Side-chain changes in a minibinder against a carrier domain-containing protein

The target is a carrier domain-containing protein from Cystobacterineae.

Target sequence: MNQPQLLAGLTRYVAEEILEGDAEDLLPTTPLLELGILNSLETARLMAFVEKQYGIRVPDDAMRVENLSSLKAIADMVYACAQARQA

Starting binder sequence: MSEEERRRREEERRELRERAREFIEAMKRLRGDDEEAIGMANLALIREANPELGELVEEFYRERGRFPTAREKWRLYRRLAR

Backbone model:
């Protein structure tokens, strides 16, 4: 499992489960946090999806602005969490 | 670009980062227990990042008695971007 695969899976989840298929203009750099697409419910569900799908638990101290700003940022964060767990 | 424009942009980015940090902290602290407080923190972030969207979200809240869902905010945003 690599970062591009994580990005693709996260993008599919957001497009289908959060945006209900209305995702034509969704990009890896779309500012999800600034637009309010990620709120408490959506973020919790996304993190639960990550744990279920990839076996990676994202710790609370990784929940920062830099890590939640976009799909790309989230994918990078999840990948980093995966690498740290395997160490 | 003038020095004052550069300083203004830097302050706007600083303010935006502050609102984003506050929203994240509200989500972590409340973990969904107080949707009203989390929604208000999110609105503050949206207003800083995109004032026109912020007004639409605020109007939605006043008219419906609840904050819009993520999909509803996305649709409002895309309408403005047209």
């Amino acid at each position: 499992m690599n970062q591009p695969q994580l990005l693709a899976g996260l993008t599919r989840y957001v497009a289908e489960e959060i945006l209900e298929g209305d995702a034509e203009d969704l990009l890896p750099t779309t500012p999800l946090l600034e637009l309010g697409i990620l709120n408490s419910l959506e973020t919790a569900r996304l993190m639960a999806f990550v744990e279920k799908q990839y076996g990676i638990r994202v710790p609370d101290d990784a929940m920062r602005v830099e890590n939640l700003s976009s799909l790309k940022a989230i994918a990078d964060m999840v990948y980093a969490c995966a690498q740290a767990r395997q160490a | 670009m003038s020095e004052e424009e550069r300083r203004r942009r830097e302050e706007e980015r600083r303010e935006l980062r502050e609102r984003a940090r506050e929203f994240i902290e509200a989500m972590k602290r409340l973990r969904g227990d107080d949707e009203e407080a989390i929604g208000m923190a999110n609105l503050a972030l949206i207003r800083e990042a995109n004032p026109e969207l912020g007004e639409l979200v605020e109007e939605f809240y006043r008219e419906r008695g609840r904050f819009p869902t993520a999909r509803e905010k996305w649709r409002l945003y895309r309408r403005l971007a047209r």

However plausible they seem, all the structures and binding effects here are computed, not measured.

The I24V and K28Y variant is expected to bind about as well as the starting design, which remains the incumbent. In the binder's first helix, Ile24 lies against target Leu33, Arg64, Val65 and Leu68; the shorter valine keeps only Leu33 and Val65. Tyr28 rests on target Met63, as the lysine did. Fresh packing from the binder's fourth helix may offset the loss.

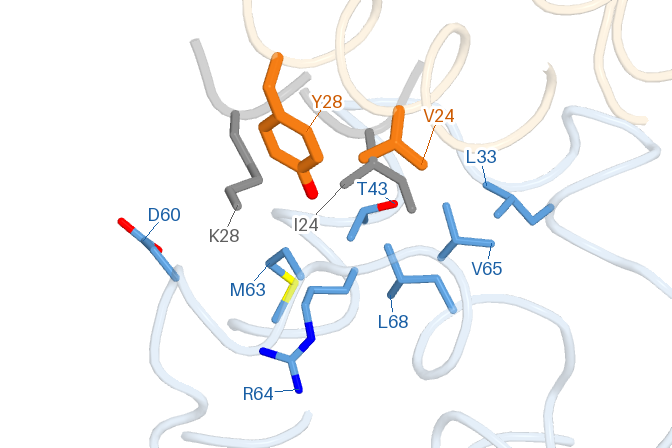
I24V and K28Y near target Leu33, Met63 and Val65, with old side chains gray, new ones orange and target residues blue. Throughout, dashed lines are the polar contacts of just the one model drawn; the text follows the consensus of the predictions, so the two can differ.

Assuming the binder acquires E35Q and R75Y, the modelled complex is about as stable as before, and neither mutation is kept. Binder Glu35, in the second helix, has no steady partner, and glutamine only grazes target Ser40. Tyr75, in the fourth helix, gives up the arginine's salt bridge to target Asp22, suggesting that this bridge is dispensable.

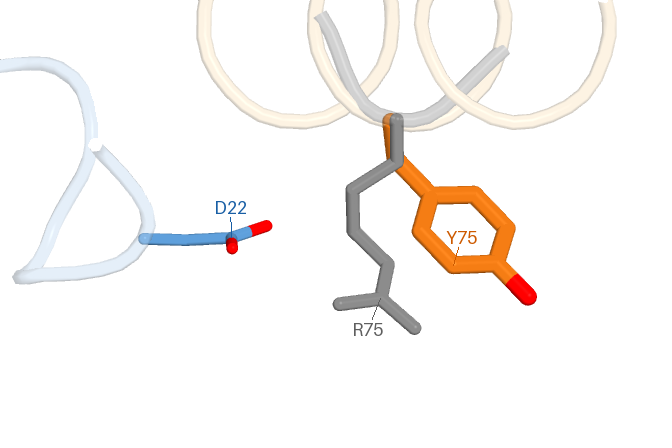
R75Y beside target Asp22.

Where I46L and A70V are made, predicted affinity falls sharply. Originally, binder Ile46 meets target Leu35, and Ala70, in the fourth helix, sits against target Ile37. The variant has no reliable placement on the target. A branched valine may crowd a space suited to alanine, though the reshaped side chain at 46 could also be responsible.

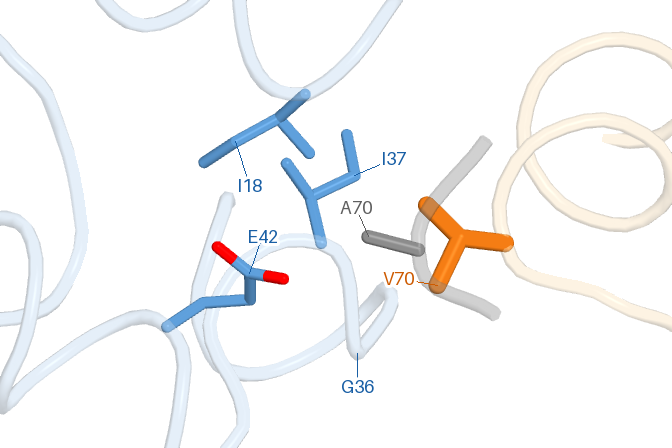
A70V with target Ile18, Gly36, Ile37 and Glu42.

The K28N and R75K variant is predicted to bind less tightly than the incumbent. Its binding mode is uncertain, so the fate of the contacts with target Met63 and Asp22 is unknown. Since binder position 75 has tolerated losing its charge altogether, suspicion falls on Asn28, which offers methionine little nonpolar surface.

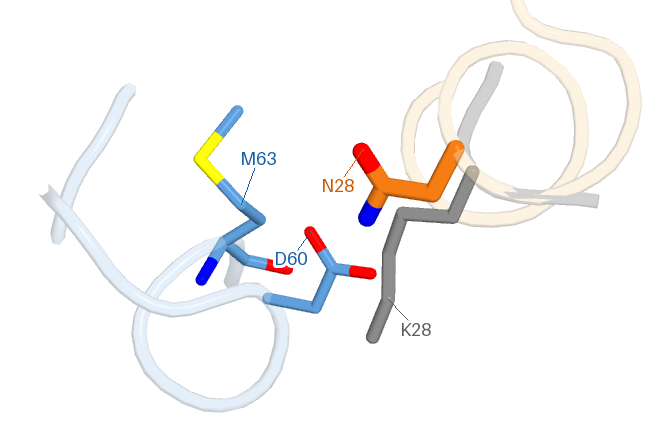
K28N, overlaid on the earlier design's pose, near target Asp60 and Met63.

With A20I and A70W in the binder, the computed complex is much less stable and has no well-defined arrangement. The two alanines sit directly against target Val65 and Ile37, respectively. Either bulky replacement could hold its helix away from the target, however well its hydrophobic character matches the partner.

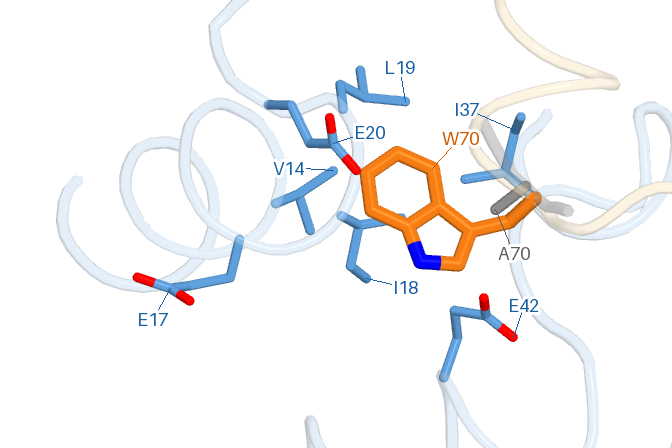
A70W, superimposed on the earlier design's pose, among target Ile18, Leu19, Ile37 and Glu42.

When R31L and E35L are introduced, predicted affinity declines, and the binder cannot be placed with confidence. Arg31, in a binder loop, forms a salt bridge with target Asp60 that leucine cannot reproduce. Binder Glu35 has no lasting contact to lose, making the missing arginine the likelier cause.

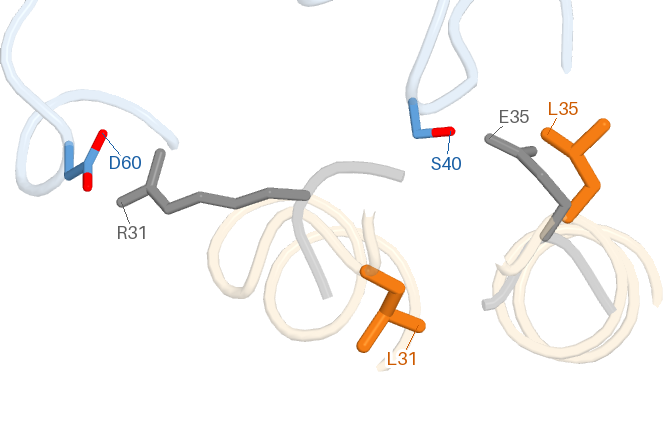
R31L and E35L, set on the earlier design's pose, with target Ser40 and Asp60.

The R17S and R71M variant should, by prediction, bind more weakly than the incumbent. Binder Arg17 only brushes target Val65, whereas Arg71 lies along target Leu19 and pairs with Glu20. Methionine cannot make that ion pair, but serine also favors a helix less than arginine does. Without a dependable pose, the cause stays open.

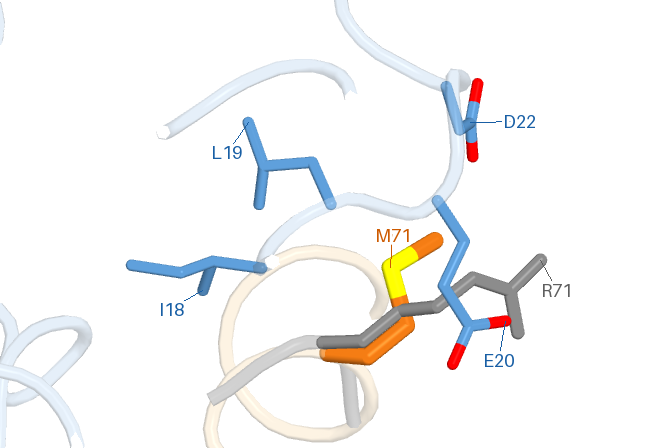
R71M near target Ile18, Leu19, Glu20 and Asp22.

Given R17P and A49S, the complex is expected to be less stable, again with an uncertain geometry. Proline lacks the backbone NH needed within a helix and may distort the binder's first one. Serine puts a hydroxyl where binder Ala49 rests against target Glu34. Either change could account for the loss.

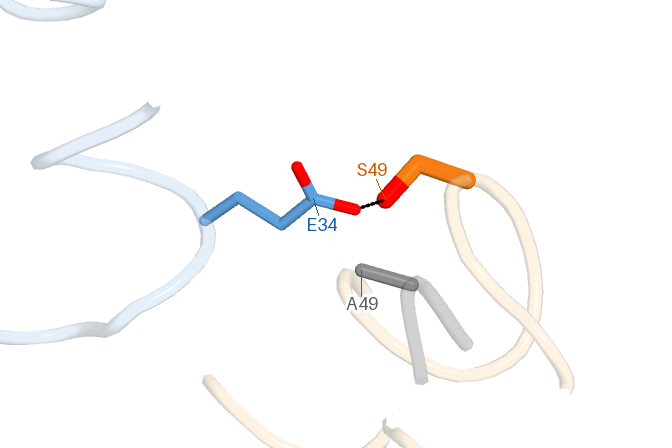
A49S beside target Glu34.

Where R71K and K73S are made, predicted affinity climbs steeply, and this variant becomes the incumbent. Binder Lys71 loses the arginine's salt bridge to target Glu20 and makes only glancing contact. Ser73 stays against target Gly36 but lacks the old lysine's hydrogen bond to its backbone. Elsewhere, binder Asn42 gains a hydrogen bond to the backbone of target Leu33, and binder Leu53 reaches target Leu35. Shorter side chains may let the helices settle more favorably, although neither mutation can be credited alone.

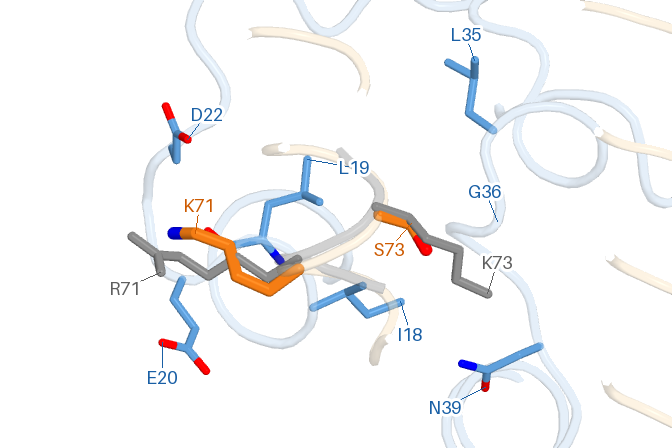
R71K and K73S with target Leu19, Glu20, Leu35 and Gly36.

The L53A and Y77Q variant is predicted to bind far less tightly than the new incumbent, and it finds no convincing pose. Binder Leu53 and Tyr77, from the third and fourth helices, both cover target Leu35. Shortening one and making the other more polar probably strips that leucine of its hydrophobic surroundings.

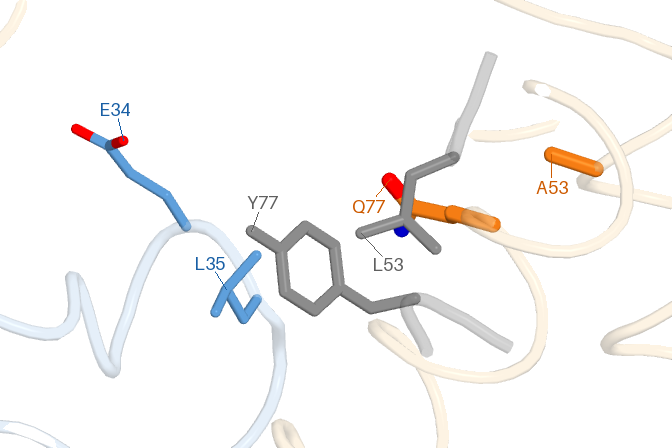
L53A and Y77Q, laid over the earlier design's pose, near target Glu34 and Leu35.

Should the binder acquire L16Y and I24V, the modelled complex loses much of its stability. Tyr16 contacts target Glu34 as the leucine did, while Val24 loses target Leu33 but retains Arg64, Val65 and Leu68. Because I24V was tolerated in an earlier setting, the aromatic ring at 16 is the stronger suspect, though its contacts show no obvious defect.

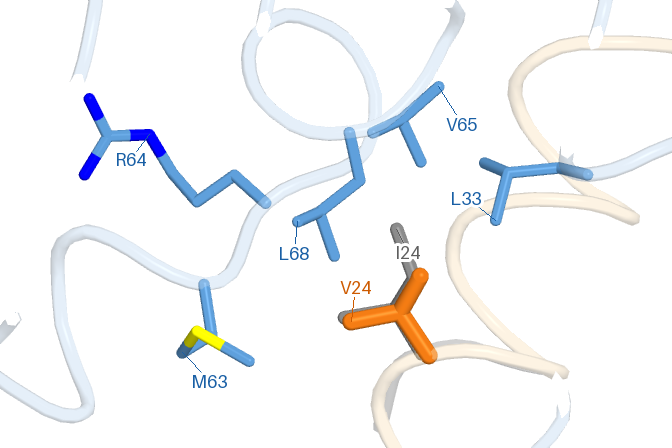
I24V among target Leu33, Arg64, Val65 and Leu68.

With F23L and R78K, computed affinity slips. Binder Phe23 presses against target Leu33, which the smaller leucine scarcely reaches. Lys78 preserves the arginine's salt bridges to target Asp22 and Asp25 but no longer packs against Asp25. Both mutations thin the packing, and either may contribute.

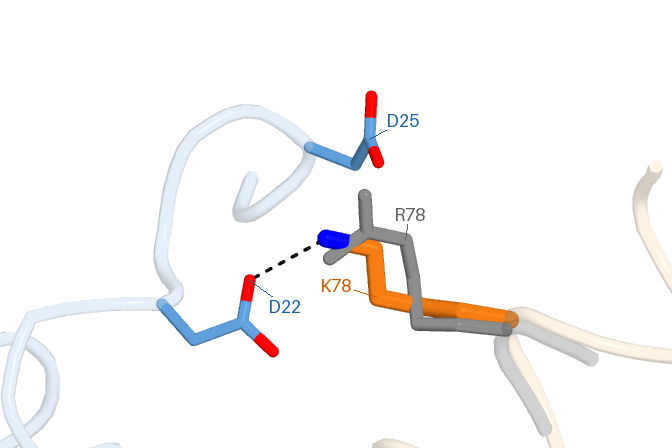
R78K with target Asp22 and Asp25.

The L16F and R78K variant is expected to bind much more weakly than the incumbent. Phe16 still meets target Glu34, but Lys78 now bridges only to target Asp22. Binder Ile24 loses target Leu33, and hydrogen bonds from binder Lys28 and Asn42 to the target backbone disappear. The loss exceeds that of the other R78K variant, consistent with a ring at 16 shifting the first helix.

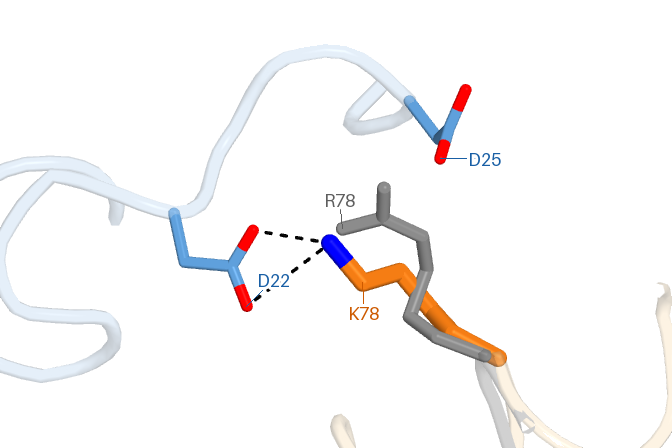
R78K near target Asp22 and Asp25.

Assuming K71Q and Y77F are introduced, the predicted complex is about as stable as before, and the incumbent stands. Binder Gln71 lies against target Leu19 and Glu20, which the lysine only skimmed. Phe77 retains the contact with target Leu35, suggesting that the ring matters there more than the hydroxyl.

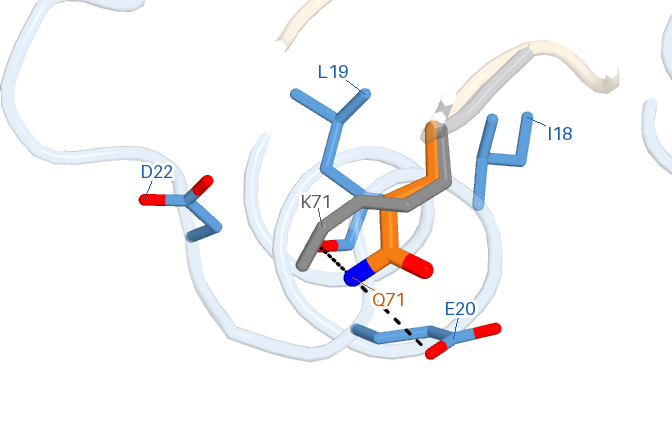
K71Q with target Ile18, Leu19, Glu20 and Asp22.

Where A20P and A70S are made, predicted affinity drops heavily, and no trustworthy pose emerges. Proline may disrupt the binder's first helix just where Ala20 meets target Val65. Serine adds a hydroxyl where binder Ala70 fits against target Ile37 and Glu42, possibly with too little room. The two effects cannot be separated.

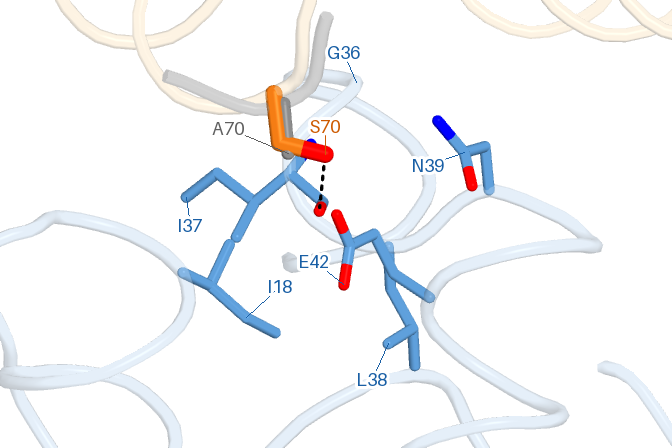
A70S near target Gly36, Ile37, Asn39 and Glu42.

The R31N and K71Y variant should bind far less tightly than the incumbent, according to the prediction. Binder Tyr71 improves on the lysine's light touch, contacting target Leu19 and Glu20 and hydrogen bonding to Asp22. Asn31, however, loses the salt bridge to target Asp60 and finds no other partner. Both replacements of Arg31 accompany losses, which points to the importance of that charge pair.

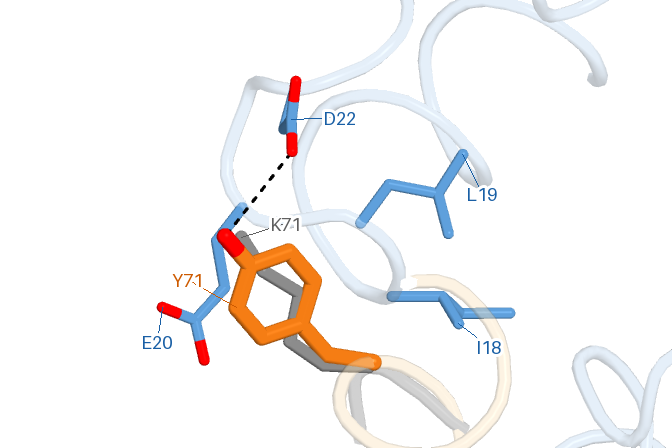
K71Y beside target Leu19, Glu20 and Asp22.

Once the binder acquires R21H and K71I, the modelled complex is more stable, and both mutations pass into the incumbent. His21, like the arginine, hardly touches target Val65. Ile71 replaces the lysine's glancing contacts with packing against target Leu19 and Glu20, and binder Arg75 regains its bridge to target Asp22. A compact hydrophobic group beside Leu19 is a plausible, though unisolated, source of the gain.

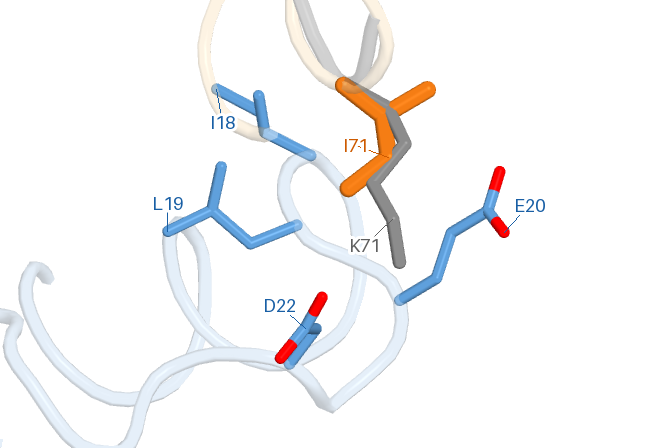
K71I with target Ile18, Leu19, Glu20 and Asp22.

Where K28L and A70G are made, predicted affinity rises, and the incumbent takes on both. Binder Leu28 gives up the lysine's hydrogen bonds to the backbone of target Asp60 and Met63 but keeps a nonpolar contact with the methionine. Gly70 trades the alanine's packing on target Ile37 and Glu42 for a backbone hydrogen bond to Glu42. Binder Ile24 also reaches target Met63, and binder Asn42 hydrogen bonds to target Asn39. Removing the methyl group may allow a closer approach, in keeping with the poor showing of every variant with a larger residue at 70.

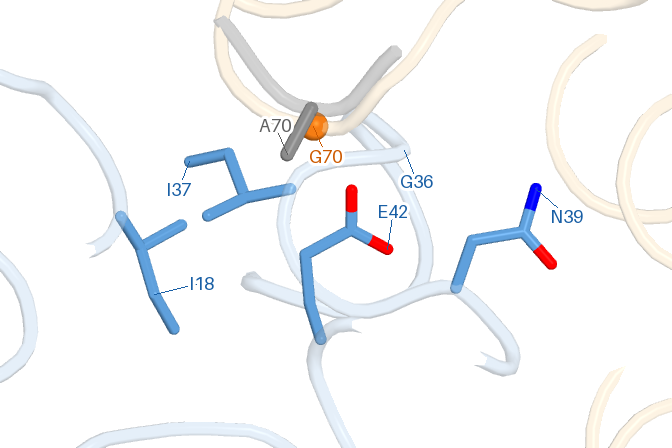
A70G near target Gly36, Ile37, Asn39 and Glu42.

The H21E and I71R variant is expected to bind about as well as the incumbent and is not adopted. Binder Glu21 leans on target Val65 more firmly than histidine did. Arg71 adds a salt bridge to target Glu20 and a hydrogen bond to the Leu19 backbone, but binder Arg75 loses its bridge to target Asp22, and Arg78 its bond to that residue's backbone. The gains and losses apparently cancel.

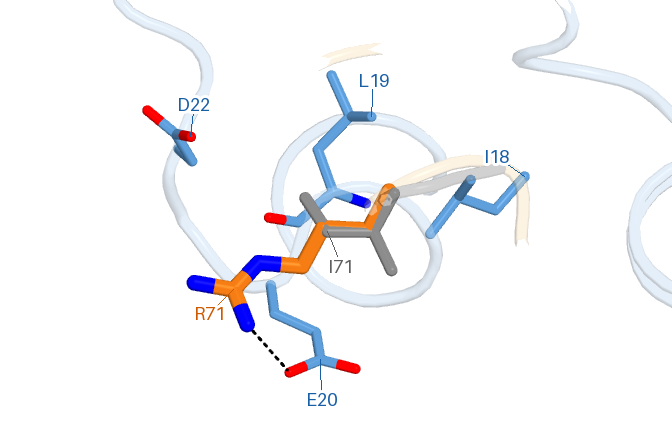
I71R beside target Ile18, Leu19, Glu20 and Asp22.

The best design overall carries R21H, K28L, A70G, R71I and K73S. It has a confidently modelled interface and is predicted to bind far more tightly than the starting design.

Final binder sequence: MSEEERRRREEERRELRERAHEFIEAMLRLRGDDEEAIGMANLALIREANPELGELVEEFYRERGRFPTGIESWRLYRRLAR

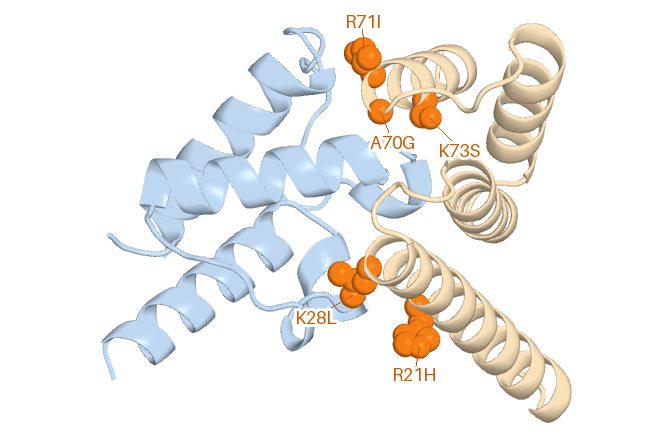
The whole final complex, with the target pale blue, the binder pale orange and side chains that differ from the start as orange spheres.

Against this target, the predictions favor hydrophobic side chains of well-matched size, although paired mutations leave individual contributions inferred. Binder Phe23, Ile24 and Leu45 cover target Leu33, while Leu28 meets target Met63. Binder Leu53, Trp74 and an aromatic ring at 77 surround target Leu35. Small residues are favored where the chains come close: alanine at binder position 20 against target Val65, glycine at 70 beside Glu42, and serine at 73 against Gly36.

The favored charges are binder Arg31 opposite target Asp60 and Arg78 opposite Asp22 and Asp25. Position 71 is more permissive, accepting isoleucine or arginine beside target Leu19 and Glu20. The predictions argue against aromatic rings at binder position 16, bulk at 20 or 70, proline in the first helix, removal of Arg31, and any thinning of the nonpolar cover over target Leu35.